Mutations in a minibinder against a putative serine/threonine kinase

The target is a putative non-specific serine/threonine protein kinase from Rosoideae.

Target sequence: MPTLFLHFFLFLFTTTVTNLIPVVHSNYIEAQQQSLLHFKKSLDVTHSNPTKLITWNSSTDCCSWLGVTCSTNGRVVGLDLSGEHFSNRNIDNSSSLFQLQHLQSLNLAYNNFLGSSIPSAIEKLANLRYLNLSEAFFFWANSH

Starting binder: MHIILDIDELSFYFEVDGVKILVEFDENKEIEFVEINGEIYPDIKNDEKLIELVDKFLTKESKELFLFMYRIYIKKFKK

In silico complex, binder last:
């Protein structure tokens, strides 16, 4: 009876560990793709002619997308959506954009965020070294 | 509005409501100079003096945004 339980637990443990290794490796790559696609889904492009966002889809590696720059280890480190002329009226601290913890460069210039203030979650991008919000039409909330 | 934070170029640019502010830093992470609307202020060497100076040019709302963005820059710059 103890031998049967040990064999059963080793089988389950071995099976779950083996399945977790591919899933963990796949999850961080897939998580970046899903965060970017979720962000794209939040955008209104009805009055834009996007040149970069058109390359973003679920069947390709996000490191191959226009406007996306990855490090040698496959982390998204750069996002340049400048001049895509999309609208996003509801960007806030819950945006999937801020799940890209390795971002070093973020350029959102010349897009329309009218109706949104600049999310404080930008501060949580610990690796950020370049930020461009020029002509993005954020408003800043007054305290008075 | 133009807001550009560039740690690698040692520069912080802020333009709101026609007020143009450039803060340039030296390699020791100290303010090298401040330019406001084309005028250079070479004596502004610390954050307290910078805040005092920009208060003369910015509305209350624009100053709050300036301080928010500048704090983000300094936090990353000092890391």
């Amino acid at each position: 009876m103890p031998t049967l339980f040990l064999h059963f637990f080793l089988f389950l443990f071995t099976t779950t560990v083996t399945n977790l290794i591919p899933v963990v490796h796949s999850n961080y790559i897939e998580a970046q793709q899903q965060s970017l696609l979720h962000f794209k889904k939040s955008l209104d492009v009805t009055h834009s002619n996007p040149t970069k966002l058109i390359t973003w889809n679920s069947s390709t590696d996000c490191c191959s997308w226009l406007g996306v720059t990855c490090s040698t280890n496959g982390r998204v480190v750069g996002l340049d959506l400048s001049g895509e002329h999309f609208s996003n009226r509801n960007i806030d601290n819950s945006s999937s954009l801020f799940q890209l913890q390795h971002l070093q460069s973020l350029n959102l210039a010349y897009n329309n965020f009218l109706g949104s203030s600049i999310p404080s979650a930008i501060e949580k991008l610990a690796n950020l070294r370049y930020l461009n919000l020029s002509e993005a039409f954020f408003f800043w909330a007054n305290s008075h | 509005m133009h807001i550009i934070l560039d740690i690698d170029e040692l520069s912080f640019y802020f333009e709101v409501d026609g007020v143009k502010i450039l803060v340039e830093f030296d390699e020791n992470k100290e303010i090298e100079f401040v330019e406001i609307n084309g005028e250079i202020y070479p004596d502004i060497k610390n954050d307290e003096k910078l805040i005092e100076l920009v208060d003369k040019f910015l509305t209350k709302e624009s100053k709050e945004l300036f301080l928010f963005m500048y704090r983000i820059y300094i936090k990353k710059f000092k890391k």

All structures and binding outcomes here are computed predictions, and none has been measured.

The first mutant changes binder Asp26 to Asn and Leu65 to Gly. Its predicted grip on the target is about the same, so the starting design remains the running best. Loop position 26 makes no steady target contact in either form. Leu65, in the binder's second helix, rests against target Trp140, which glycine hardly reaches, so that contact appears dispensable here.

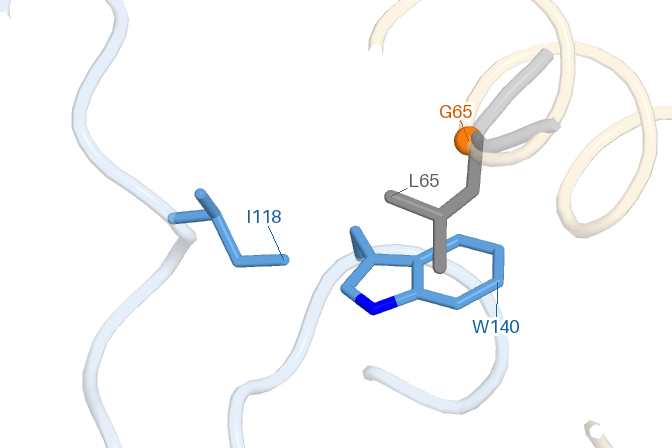
Leu65 to Gly beside target Ile118 and Trp140, with the old side chain in gray, the new in orange and target residues in blue. These views use one predicted model apiece and draw its polar contacts as dashes; the text counts only contacts that most of the models share.

With Leu5 to Val and Leu65 to Val, predicted binding is far worse than for the running best. In the binder's first strand, Val5 keeps the backbone hydrogen bond to target Leu131 but loses leucine's packing against it. Val65 still meets target Trp140, while binder Phe68 and Met69 leave target Ile118. Valine may be too short for position 5, though neither mutation is tested alone.

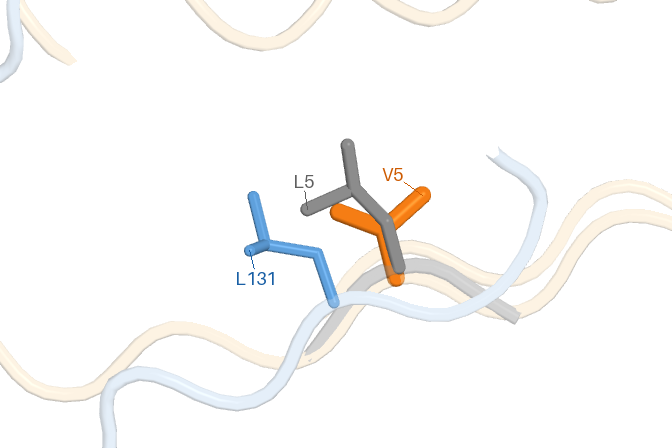
Leu5 to Val beside target Leu131.

The mutant with Asp8 to Met and Met69 to Leu is severely impaired in modelled binding. Asp8, in the loop after the first strand, forms a salt bridge with target Arg129 that neutral methionine cannot replace. In the second helix, Leu69 loses methionine's contact with target Ile118. Binder Ile4 also comes away from target Tyr130 and Asn132, and new contacts between binder Glu61 and target Trp140 apparently do not compensate.

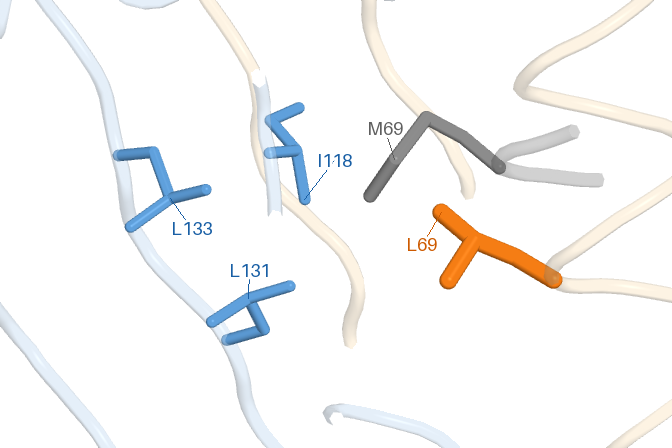
Met69 to Leu with target Ile118, Leu131 and Leu133.

Changing Glu9 to Lys and Phe68 to Lys neither tightens nor loosens the predicted grip appreciably, and the pair is not kept. Loop position 9 has no steady target contact with either charge. Phe68, in the second helix, lies against target Ile118 and Ser120. Lysine keeps the Ile118 contact and hydrogen bonds to that residue's backbone, so its long carbon chain and amino tip may together stand in for the ring.

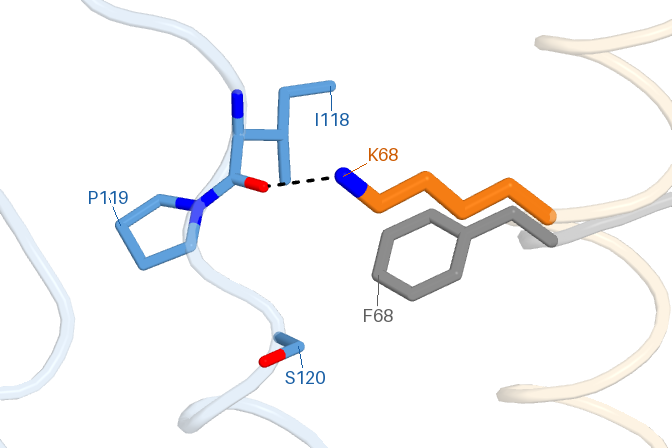
Phe68 to Lys with target Ile118, Pro119 and Ser120.

Against the running best, Asp8 to Met with Glu64 to Leu is computed to bind far worse. Leu64, in the second helix, settles against target Asn142, which glutamate only brushed. Met8 again gives up the salt bridge to target Arg129, and binder Met1 loses its backbone hydrogen bond to target Glu135. Both Met8 mutants fall sharply, which suggests that the charge pair matters.

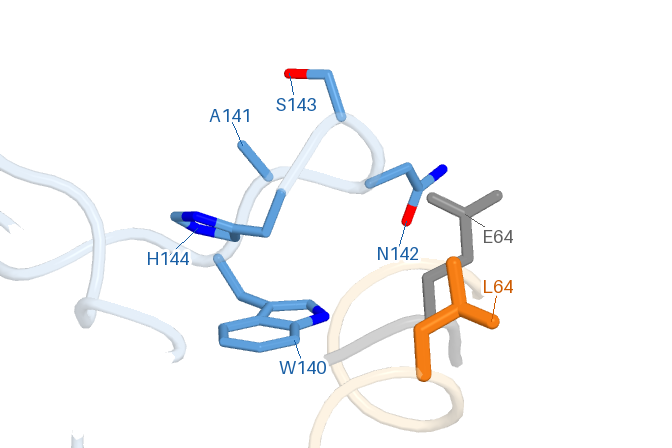
Glu64 to Leu with target Trp140, Asn142 and Ser143.

Predicted binding is badly impaired by Leu5 to Ile with Leu65 to Gly. Ile5 retains both the backbone bond and the packing with target Leu131. Gly65 scarcely reaches target Trp140, which now meets binder Ile3, Phe14 and Met69. These contacts do not explain the drop. Since Gly65 was tolerated earlier, suspicion falls on isoleucine, whose branch next to the backbone may fit position 5 poorly.

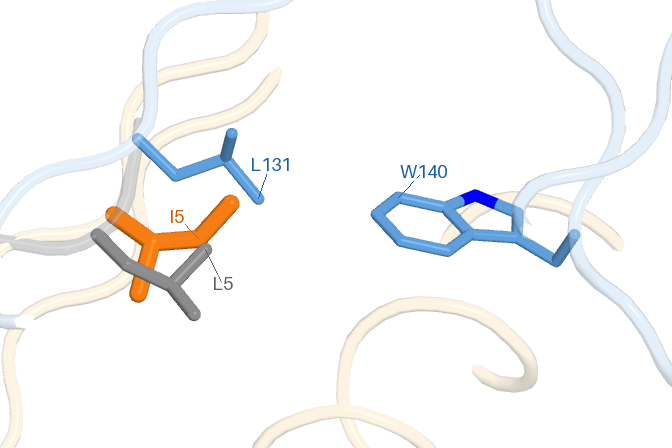
Leu5 to Ile with target Leu131 and Trp140.

With Leu5 to Val and Glu61 to Gln, the modelled grip loosens. Position 61, in the second helix, only grazes target Trp140 in either form. Val5 again keeps its backbone bond to target Leu131 without packing against it, and binder Phe68 and Met69 again lose target Ile118. The repetition suggests that Leu5 helps seat the helix as well as the strand.

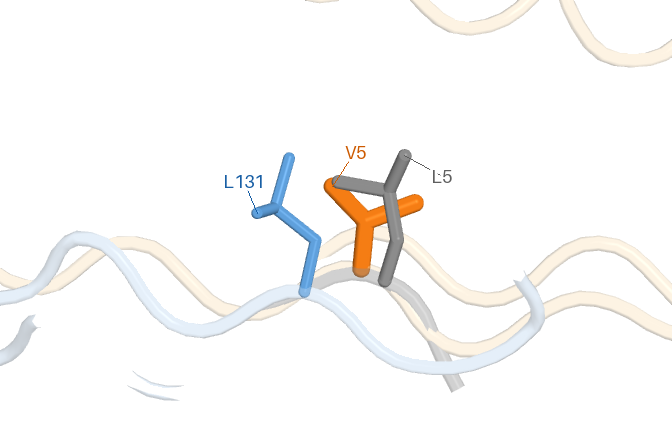
Leu5 to Val next to target Leu131.

Glu61 to Ile with Phe68 to Trp is predicted to be far worse than the running best. Both new side chains reach target Trp140, and Trp68 keeps target Ile118 and Ser120 while hydrogen bonding to target Glu123. However, Glu123 loses its salt bridge to binder Arg71 and the hydrogen bond from binder Lys76 to its backbone. The larger ring may displace better interactions than it supplies, although Ile61 could contribute.

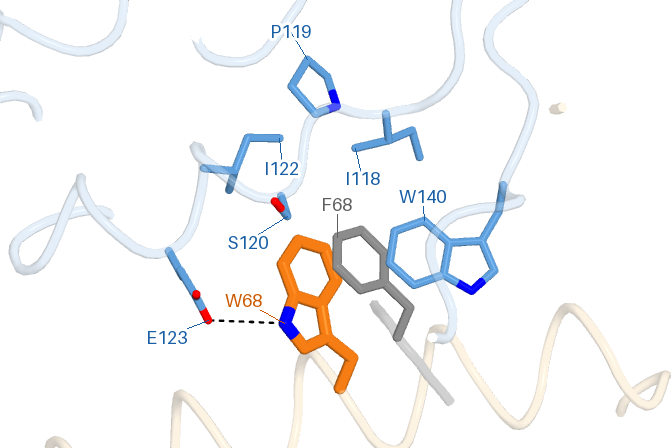
Phe68 to Trp with target Ile118, Ser120, Glu123 and Trp140.

The mutant with Glu61 to Asp and Phe68 to Gly shows impaired binding in the prediction. The shorter Asp61 loses an already faint contact with target Trp140. Gly68 leaves target Ile118 and Ser120 without the ring that covered them. Lost packing and glycine's tendency to destabilize helices are both plausible causes.

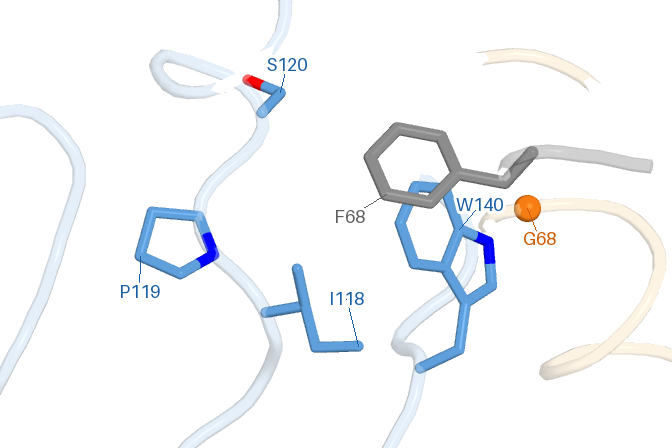
Phe68 to Gly with target Ile118, Ser120 and Trp140.

Changing Met1 to Tyr and Glu61 to Tyr loosens the predicted grip greatly. At the binder's N terminus, Tyr1 keeps the backbone bond to target Glu135 but leaves target Trp140. Tyr61 now lies against target Phe139 and Trp140 and bonds to the latter's backbone. Meanwhile target Arg129 loses its salt bridge to binder Asp8 and sits near the like charge of binder Lys76. Added aromatic contact at one end may thus unsettle the other.

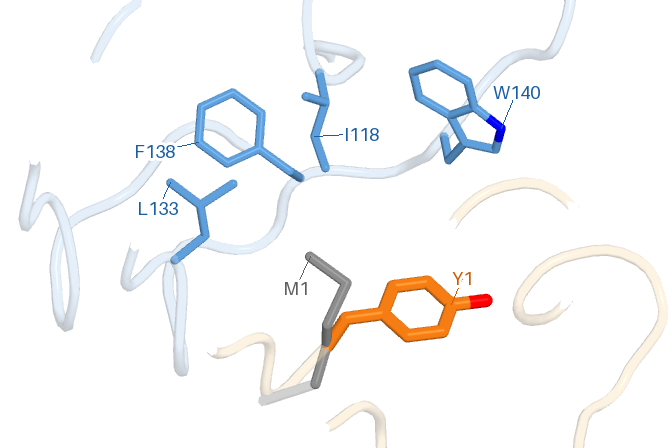
Met1 to Tyr with target Ile118, Leu133, Phe138 and Trp140.

Ile4 to Thr with Leu65 to Ala comes out far worse than the running best in predicted binding. Ile4, in the first strand, had rested on target Tyr130 and Asn132, and Leu65 on target Trp140. Both mutations remove hydrophobic surface, but the mutant cannot be placed reliably on the target, so its contacts are unknown.

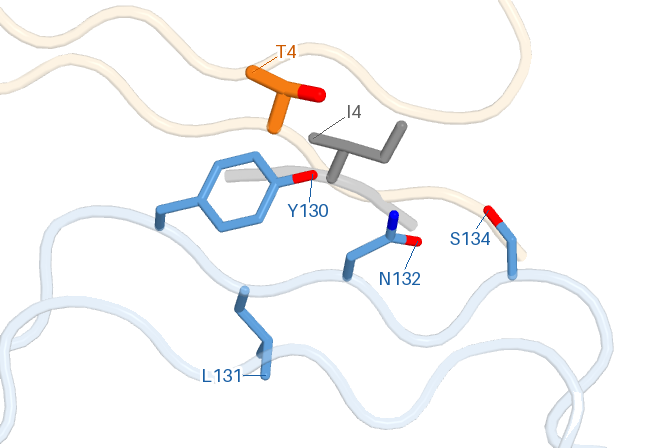
Ile4 to Thr with target Tyr130, Leu131, Asn132 and Ser134.

Modelled binding is heavily impaired by Asp8 to Glu with Phe68 to Ile. Glutamate keeps the charge that paired with target Arg129 but extends it farther, while isoleucine replaces the flat ring beside target Ile118 and Ser120 with a branched chain. No trustworthy arrangement of the complex emerges, so contacts cannot show which change matters.

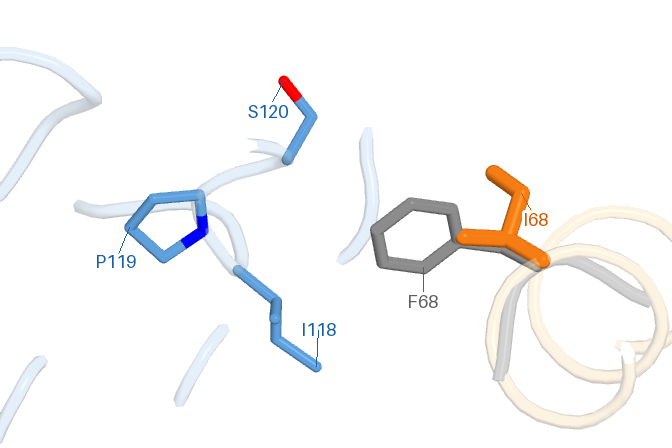
Phe68 to Ile, laid onto the earlier design's pose, with target Ile118, Pro119 and Ser120.

With Asp8 to Ala and Lys76 to Val, the computed grip is much looser. Ala8 has no charge to offer target Arg129. Lys76, late in the second helix, had hydrogen bonded to the backbone of target Glu123 and Leu125 and leaned on target Leu128. Valine touches target Ala126 and Asn127 instead, and its side chain cannot donate a hydrogen bond. Either polar loss could account for the result.

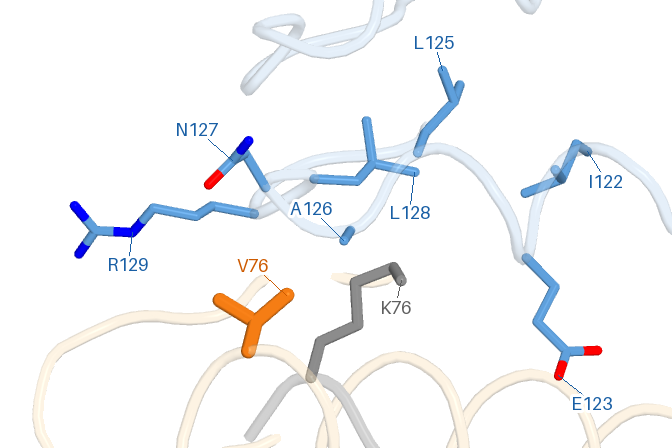
Lys76 to Val with target Glu123, Leu125, Ala126, Asn127 and Leu128.

His2 to Ser with Glu24 to Lys is predicted to bind better, and this mutant becomes the running best. In the first strand, His2 touched target Ser134 and Glu135, whereas the smaller Ser2 touches only Ser134. Position 24, in the third strand, has no steady target contact before or after its charge reversal. The contacts do not explain the gain, and both mutations are carried forward.

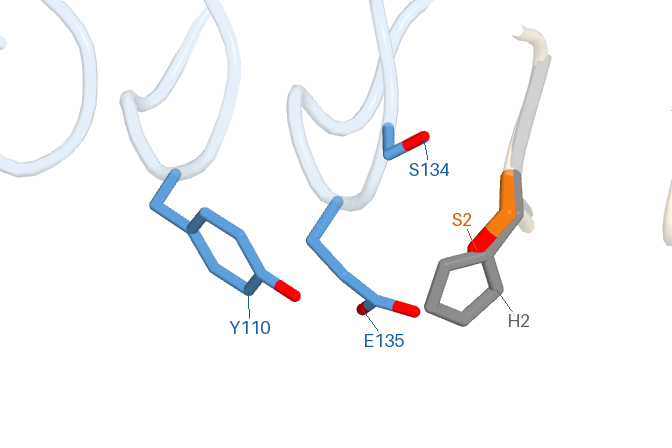
His2 to Ser with target Tyr110, Ser134 and Glu135.

On that background, Leu5 to Val with Phe68 to Met strongly impairs predicted binding. Met68 keeps the contact with target Ser120 and adds target Glu123. Val5 once more stops packing against target Leu131, and its strand neighbors also lose contacts: binder Ser2 with target Ser134, and binder Ile4 with target Tyr130 and Asn132. This fits a need for leucine at position 5, without clearing Met68.

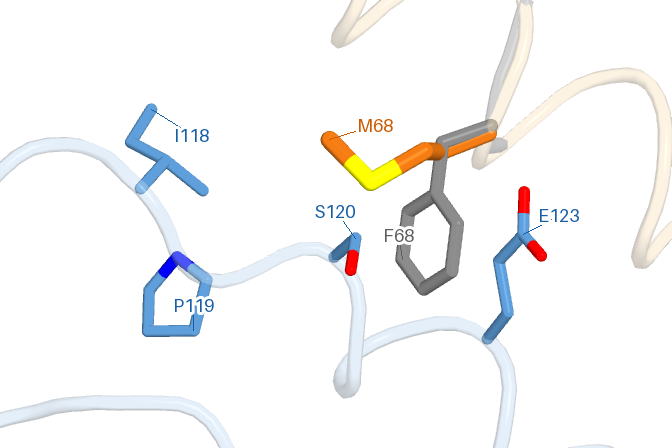
Phe68 to Met, with the old binder laid onto the new pose, beside target Ile118, Ser120 and Glu123.

Changing Val16 to Ala and Lys76 to Asn tightens the predicted grip, and both mutations join the running best. Position 16, in the second strand, has no steady target contact either way. Where lysine bonded to the backbone of target Glu123 and Leu125, Asn76 bonds to that of target Leu125 and Leu128 and rests on target Ala126. A short amide that both donates and accepts hydrogen bonds may suit this loop, though Ala16 could also help. Binder Lys79 gains a hydrogen bond to target Asn127, and binder Leu65 and Phe68 reach target Ile118 and Ile122, respectively.

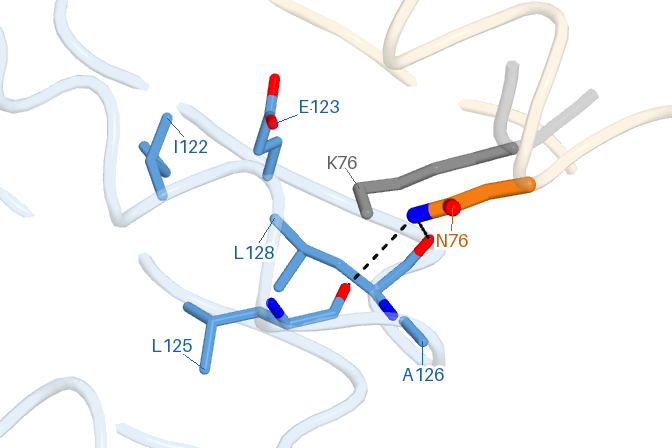
Lys76 to Asn with target Glu123, Leu125, Ala126 and Leu128.

Ile4 to Leu with Glu61 to Arg is predicted to be roughly equivalent to the running best and is not kept. Leu4 covers target Tyr130 and Asn132 as isoleucine did, suggesting some freedom in hydrophobic shape here. Arg61 makes fuller contact with target Trp140, but binder Asn76 loses its hold on target Leu125 and Ala126. The gains and losses may cancel.

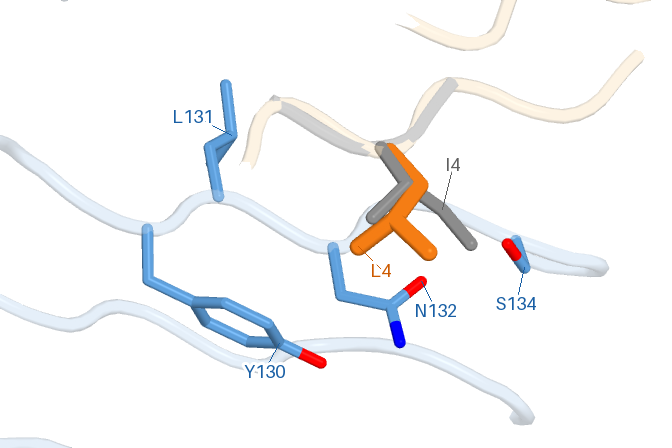
Ile4 to Leu with target Tyr130, Leu131, Asn132 and Ser134.

Modelled binding is impaired by Met69 to Phe with Asn76 to Thr. Phe69 presses against target Ile118, Leu131 and Leu133, a patch that methionine only skimmed, while binder Phe68 loses target Trp140. Thr76 makes none of asparagine's hydrogen bonds to the target backbone. The extra hydrophobic contact seems unable to offset those losses, or may itself crowd the helix.

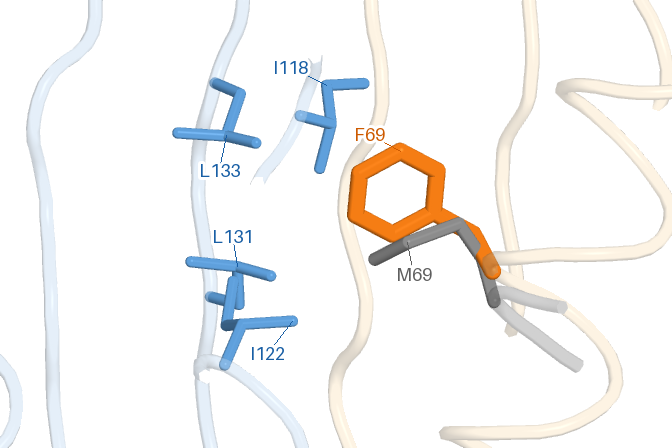
Met69 to Phe with target Ile118, Ile122, Leu131 and Leu133.

With Ile3 to Thr and Leu5 to Phe, the predicted grip loosens. Both strand positions keep their backbone bonds, Thr3 adds packing with target Leu133, and Phe5 spreads across target Leu128 through Leu131. Yet binder Met1 loses target Glu135 and Phe138, and binder Lys79 loses target Asn127. The bulkier ring or the more polar Thr3 may shift how the binder sits.

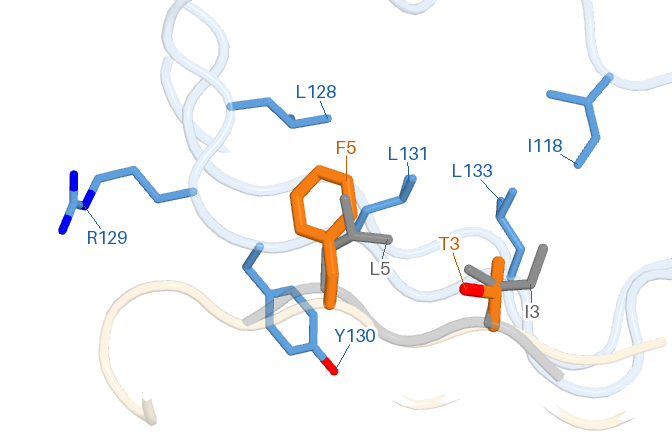
Leu5 to Phe and Ile3 to Thr with target Leu128, Arg129, Tyr130, Leu131 and Leu133.

The best design overall carries His2 to Ser, Val16 to Ala, Glu24 to Lys and Lys76 to Asn. It is predicted to bind far better than the start, with a confidently modelled interface.

Final binder: MSIILDIDELSFYFEADGVKILVKFDENKEIEFVEINGEIYPDIKNDEKLIELVDKFLTKESKELFLFMYRIYIKNFKK

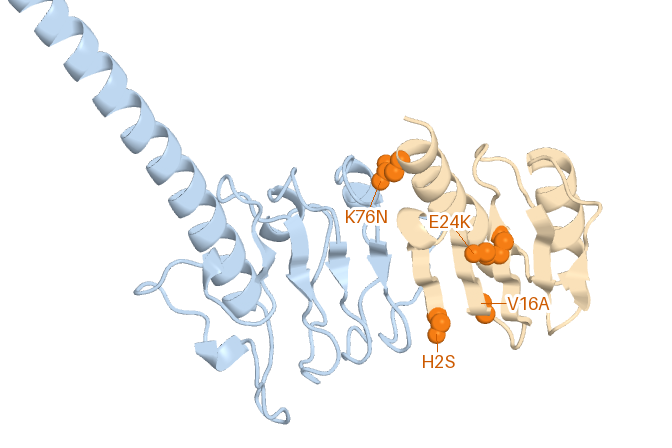
The whole final complex, with the target pale blue, the binder pale orange and side chains that differ from the start as orange spheres.

The predictions favor a binder that pairs its backbone with the target's, joining binder positions 1, 3, 5 and 7 to target Glu135, Leu133, Leu131 and Arg129. Along this edge they favor isoleucine or leucine at position 4 over target Tyr130 and Asn132, leucine at position 5 against target Leu131, and aspartate at position 8 opposite target Arg129. Every mutant that replaces Leu5 or Asp8 fares worse, even with a close chemical relative, although each also carries a second mutation.

On the second helix, the favored design lays Leu65, Phe68 and Ile72 over target Ile118, Ser120, Ile122, Glu123 and Trp140, and uses Asn76 to hydrogen bond to the target's loop backbone. Glycine at 65 and lysine at 68 are each tolerated in one pairing, while mutants with tryptophan, glycine, isoleucine or methionine at 68, or valine or threonine at 76, lose ground. Binder Ser2, Ala16 and Lys24 accompany the gains without a clear role. The predictions argue against adding bulk merely to touch more of the target, especially where it costs an existing salt bridge or a hydrogen bond to the target backbone.